# Fitting a nanobody to a histidine kinase

How does a binder grip a surface where small, water-shunning side chains on helices lie beside polar loops and acidic groups? It must cover the nonpolar patches without crowding them and offer partners to the polar atoms it buries. That is the problem posed by this site on a histidine kinase from Betaproteobacteria.

Target sequence, possibly one domain of the protein: MRVLYIDDDRINSLLFVEACRFAGGVETETAASGAEAMEVVQRWRPDLLVVDLHLPDTNGYALLPALRAQLQAPTLPAFLCTADETALVAGPAQEAGFDGCWSKPVDLQSILAELARRSGHSGLDRN

Starting nanobody: DVQLQASGGGSVQAGGSLRLSCVASQNGIENYAMGWYRQVPGSQRERVALIAGDITHYAGSVEGRFTISRDNAKNSIYLQMNNLKPEDSAVYYCRATRAGSYWGQGTQVTVSS

All structures and outcomes here come from prediction, and no affinity has been measured.

Numbering runs sequentially along each chain, without an antibody scheme. CDR1, CDR2 and CDR3 are the nanobody's binding loops. Every replacement is in the nanobody, and each mutant is built on and compared with the working design, the best so far.

## Tyrosine 32 to asparagine, glycine 53 to serine

Q: What do small polar residues do at these CDR1 and CDR2 positions?

A: They bring a large predicted loss, and the mutant cannot be placed reliably. Tyr32 only grazes the target's Ala62, while Gly53 lies lightly against the target's Asp57, Thr58 and Ala62. Such faint contacts do not explain the loss, and either replacement could be responsible.

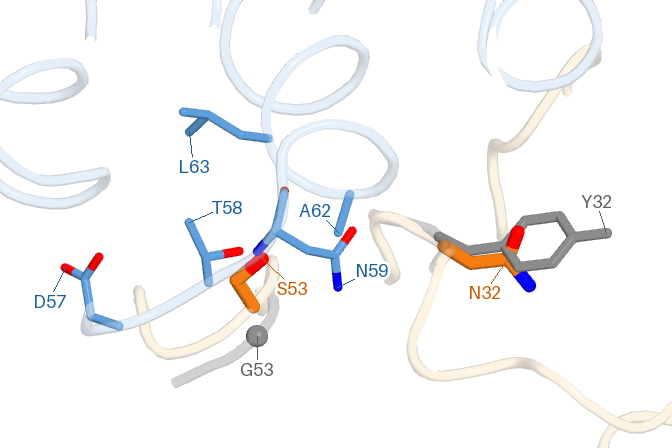
Tyrosine 32 to asparagine and glycine 53 to serine, overlaid on the earlier pose near target Asp57, Thr58 and Ala62, with old side chains gray, new ones orange and target residues blue. Throughout, dashed lines are the polar contacts of just the one model drawn; the discussion ignores those that don't recur across predictions.

## Alanine 33 to tryptophan, isoleucine 55 to methionine

Q: How do a large ring in CDR1 and a flexible chain in CDR2 fare?

A: This mutant is far less likely to bind, by the model, and has no dependable pose. Ala33 rests on the target's Pro65 and Ala66, and Ile55 on its Gly34, Ala35, Asp57 and Thr58. Tryptophan may be too bulky, though methionine's share is unknown.

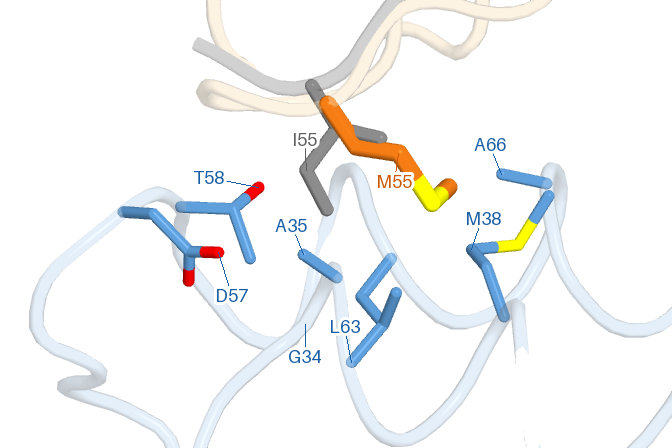
Isoleucine 55 to methionine, overlaid on the earlier pose near target Gly34, Ala35 and Thr58.

## Glycine 53 to tyrosine, isoleucine 55 to tyrosine

Q: What if CDR2 carries two new aromatic rings?

A: Predicted affinity is much lower, with no trustworthy binding arrangement. Both original residues lie by the target's Asp57 and Thr58. Rings might crowd that loop, but neither replacement can be blamed individually.

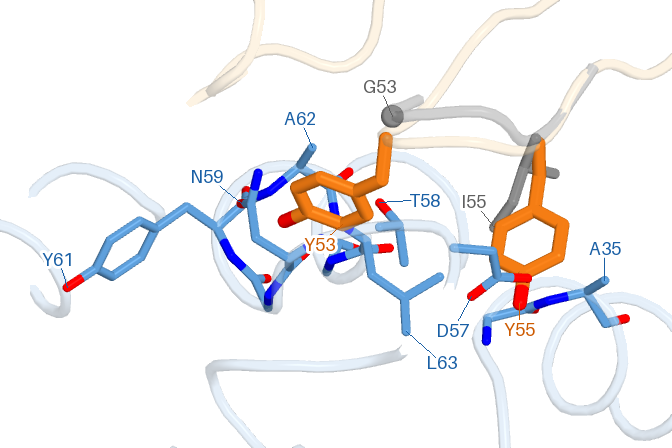
Glycine 53 to tyrosine and isoleucine 55 to tyrosine, overlaid on the earlier pose near target Ala35, Asp57, Thr58 and Ala62.

## Alanine 33 to glutamate

Q: How does an acid behave at this CDR1 position?

A: It is predicted to impair binding severely, leaving the pose uncertain. Alanine's methyl group suits the target's nonpolar Pro65 and Ala66. Glutamate probably brings too much length and a charge that is costly to bury.

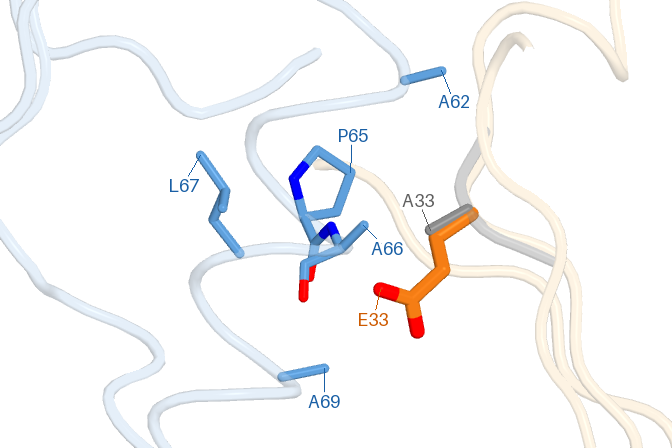
Alanine 33 to glutamate, overlaid on the earlier pose near target Pro65 and Ala66.

## Aspartate 54 to glutamate

Q: Does lengthening this CDR2 acid matter?

A: The prediction is essentially unchanged, so Asp54 stays. Either residue lies against the target's Asp57 and hydrogen-bonds to it backbone to backbone, which may explain why length matters little. Elsewhere, the nanobody's His57 loses its hydrogen bond to the target's Gln42.

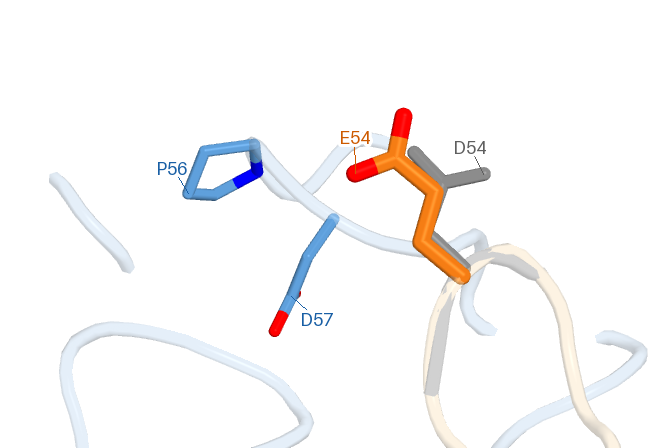
Aspartate 54 to glutamate beside target Pro56 and Asp57.

## Glutamate 30 to aspartate, alanine 99 to arginine

Q: What follows from a shorter acid in CDR1 and a long basic residue in CDR3?

A: The mutant comes out ahead in the prediction and becomes the working design, with both replacements. Asp30 keeps the backbone hydrogen bond to the target's Asn59. Arg99 retains alanine's backbone pairing with the target's Glu95 and also reaches its Gly97. That added contact may help, but this mutant cannot divide the credit.

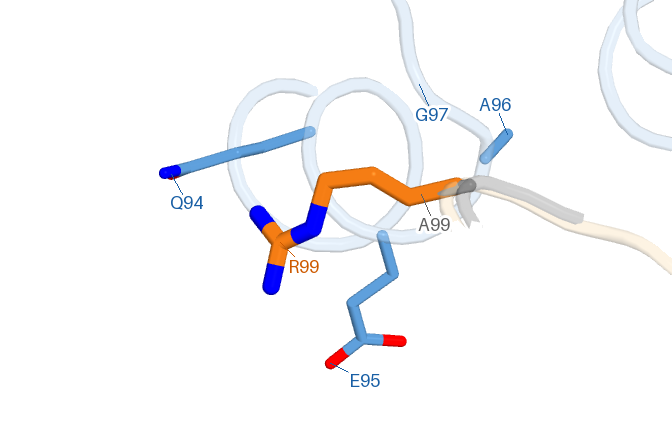
Alanine 99 to arginine beside target Glu95 and Gly97.

## Aspartate 54 to asparagine, arginine 99 to serine

Q: What happens when a charge in CDR2 and another in CDR3 are neutralized?

A: Predicted affinity is lower. Asn54 preserves the backbone pairing with the target's Asp57. Ser99 hydrogen-bonds to the backbone of the target's Glu95, but arginine's main-chain pairing there and its contact with Gly97 disappear. The contacts point toward position 99 without ruling out position 54.

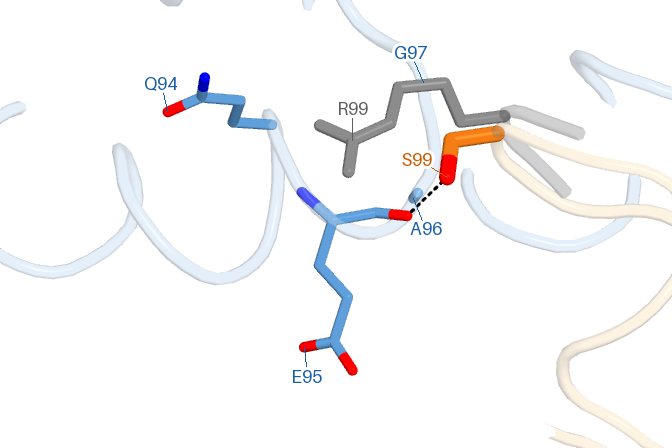
Arginine 99 to serine beside target Glu95 and Gly97.

## Arginine 98 to tyrosine

Q: How does a ring compare with arginine here in CDR3?

A: The mutant falls far behind in the prediction and finds no convincing pose. Arg98 lies along the target's Glu95 and Ala96 and hydrogen-bonds to the backbone of its Pro92. Tyrosine is stiffer and uncharged, so it probably cannot reproduce that fit beside an acid.

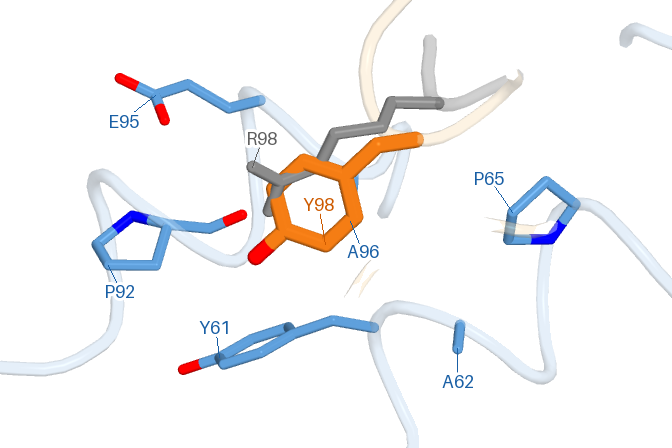
Arginine 98 to tyrosine, overlaid on the earlier pose near target Pro92, Glu95 and Ala96.

## Leucine 50 to lysine, glycine 53 to threonine

Q: What do a positive charge and a branched polar residue do in CDR2?

A: Together they are predicted to impair binding greatly, and the model cannot settle on a pose. Leu50 covers the target's Ala66, an unpromising neighbour for a charge. Threonine might also crowd or distort the loop at Gly53, and the two effects cannot be separated.

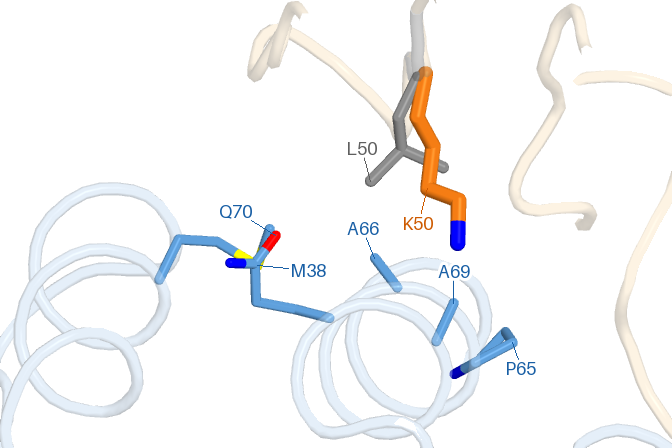
Leucine 50 to lysine, overlaid on the earlier pose near target Met38 and Ala66.

## Tyrosine 32 to threonine

Q: What if this CDR1 residue keeps a hydroxyl but sheds its ring?

A: The predicted loss is large, with no reliable placement. Tyr32 hardly meets the target, only brushing Ala62, so direct contacts offer no explanation. Its ring may instead support the nanobody's own loops.

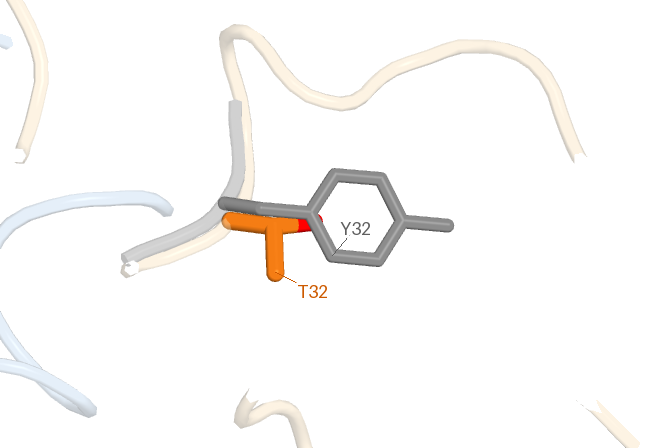
Tyrosine 32 to threonine, with no target residue near enough to show.

## Tyrosine 32 to serine

Q: Does an unbranched hydroxyl side chain behave differently?

A: No, predicted affinity is again far lower and the pose unresolved. Threonine's branching is therefore unlikely to be the whole problem. Every replacement tried here removes the ring, consistent with a structural role for it.

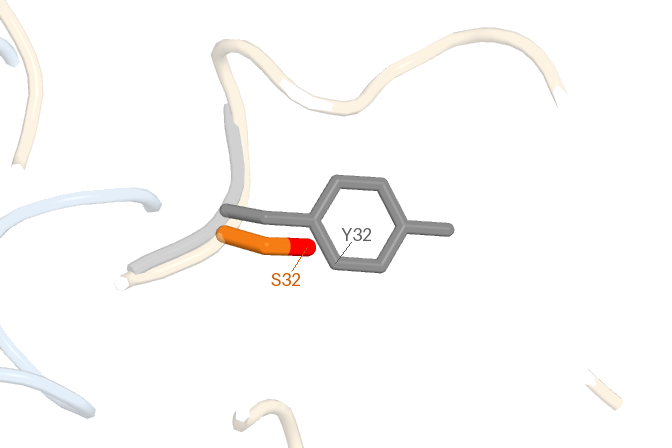
Tyrosine 32 to serine, with the target too distant to be drawn.

## Isoleucine 55 to leucine

Q: What comes of moving a branch along this CDR2 side chain?

A: It is predicted to improve binding, and Leu55 joins the working design. Leucine still covers the target's Gly34 and Ala35, but trades isoleucine's packing on Asp57 and Thr58 for a backbone-to-backbone hydrogen bond with Asp57. Moving the branch outward may let the main chains approach. The gain comes even though the nanobody's Asn31 loses its hydrogen bond to the target's Asn59.

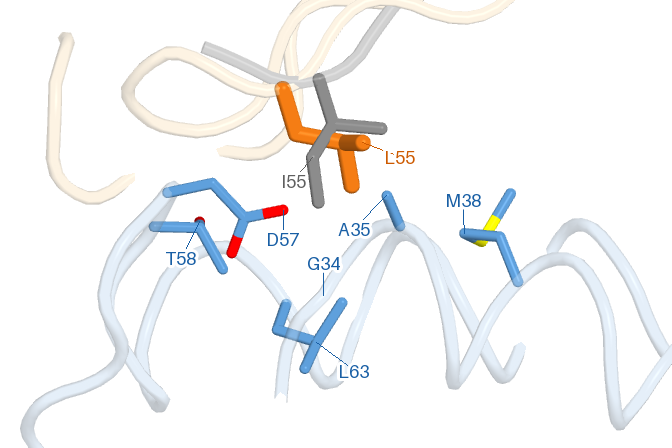
Isoleucine 55 to leucine beside target Gly34, Ala35 and Asp57.

## Arginine 99 to alanine

Q: What if this CDR3 position returns to its starting residue?

A: The result is a predicted loss. In the working design, Arg99 lies against the target's Gln94 and Gly97 and hydrogen-bonds to the Gln94 backbone. Alanine gives these up, though it keeps the backbone pairing with Glu95 and adds one with Ala96. This isolates a benefit of arginine, plausibly its reach.

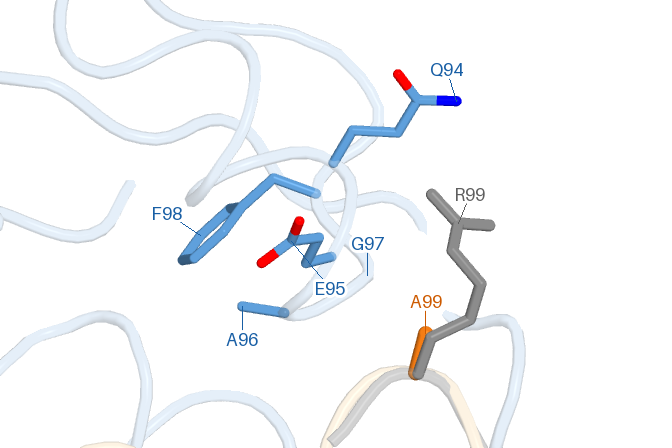
Arginine 99 to alanine beside target Gln94, Glu95, Ala96 and Gly97.

## Asparagine 31 to glycine

Q: What is the effect of removing this CDR1 side chain?

A: The mutant is less likely to bind, by the model. Asn31 leans on the target's Tyr61, whereas glycine only skims Asn59, Tyr61 and Ala62. Lost packing, or a looser loop, could account for the decline.

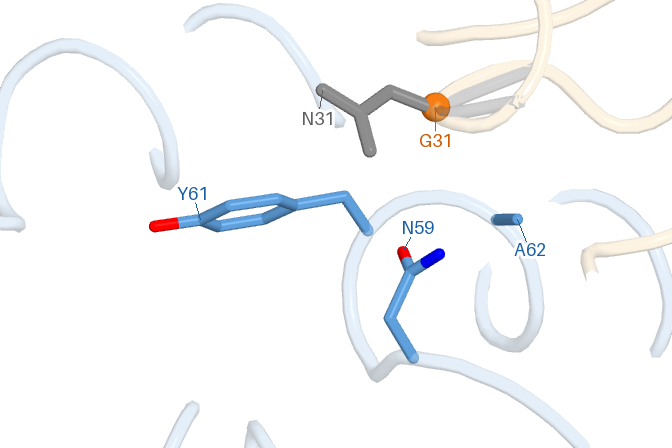
Asparagine 31 to glycine beside target Asn59, Tyr61 and Ala62.

## Leucine 50 to threonine

Q: How does a shorter, more polar residue fare here in CDR2?

A: Predicted affinity drops sharply, and no credible pose emerges. Threonine probably cannot cover the target's Ala66 as leucine does. Together with the earlier lysine mutant, this suggests a need for nonpolar bulk.

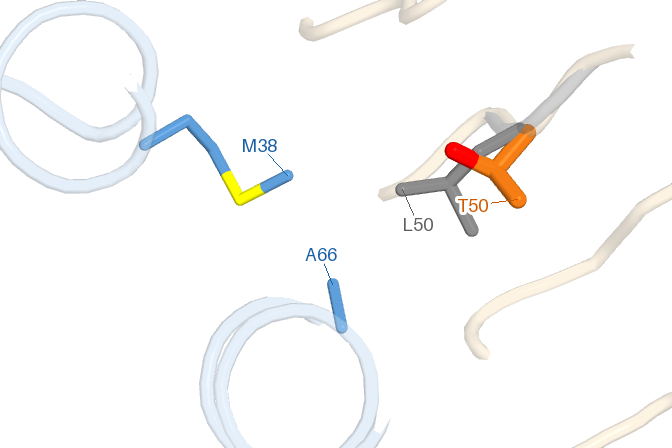
Leucine 50 to threonine, overlaid on the earlier pose near target Met38 and Ala66.

## Arginine 99 to isoleucine

Q: What does a branched hydrocarbon do at this CDR3 position?

A: It comes out far behind in the prediction, without a dependable pose. Isoleucine has no side-chain donor to offer the target's Gln94 backbone. Alanine also lacks one yet costs less, so branching near the main chain may additionally disturb the pairing with the target's Glu95.

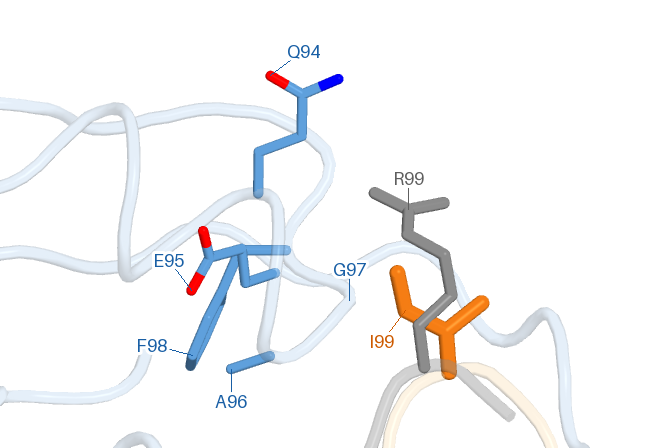
Arginine 99 to isoleucine beside target Gln94, Glu95 and Gly97.

## Arginine 99 to serine

Q: How does serine fare when it is the only replacement?

A: It is predicted to impair binding, so Arg99 stays. Serine keeps the main-chain pairing with the target's Glu95 and makes a further hydrogen bond to that backbone, but loses the contacts with Gln94 and Gly97. As with alanine, a short side chain seems unable to make up for arginine's reach.

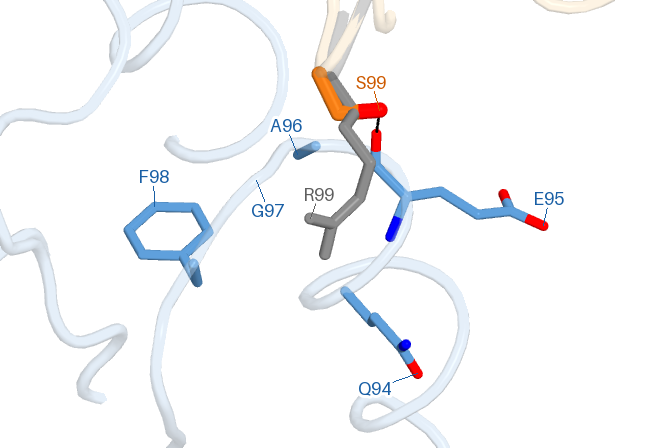
Arginine 99 to serine beside target Gln94, Glu95 and Gly97.

## What this target wants

The best design overall carries glutamate 30 to aspartate, isoleucine 55 to leucine and alanine 99 to arginine. Its predicted affinity is much higher than the starting nanobody's, although the modelled interface is only moderately certain.

Final nanobody: DVQLQASGGGSVQAGGSLRLSCVASQNGIDNYAMGWYRQVPGSQRERVALIAGDLTHYAGSVEGRFTISRDNAKNSIYLQMNNLKPEDSAVYYCRATRRGSYWGQGTQVTVSS

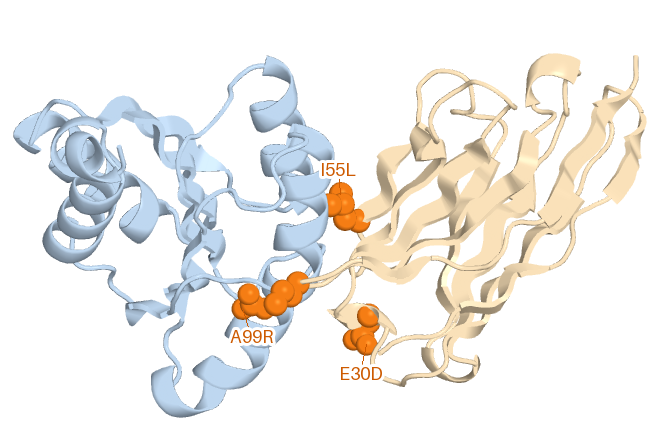
The final complex, with the target pale blue, the nanobody pale orange and the side chains that differ from the start as orange spheres.

The predictions favor well-fitted nonpolar side chains against the helices: Ala33 on the target's Pro65 and Ala66, Leu50 on its Ala66, and Leu55 on its Gly34 and Ala35. In CDR3 they favor long, basic side chains. Arg98 forms a salt bridge with the target's Glu95 in the final model, and Arg99 reaches its Gln94 and Gly97.

Backbone hydrogen bonds tie nanobody positions 30, 52, 54 and 55 to the target's loop from Asp57 to Asn59, and either acid serves at 54. The nanobody's Arg47 and His57 hydrogen-bond to the target's Gln70 and Gln42, but neither is tested.

The predictions also favor keeping the nanobody's Asn31 against the target's Tyr61, and keeping the ring at 32 despite its faint contact. They argue against an acid at 33, threonine at 50, tyrosine at 98, and short or branched residues at 99. Gly53 is prudent to keep, though it is only ever replaced alongside another residue.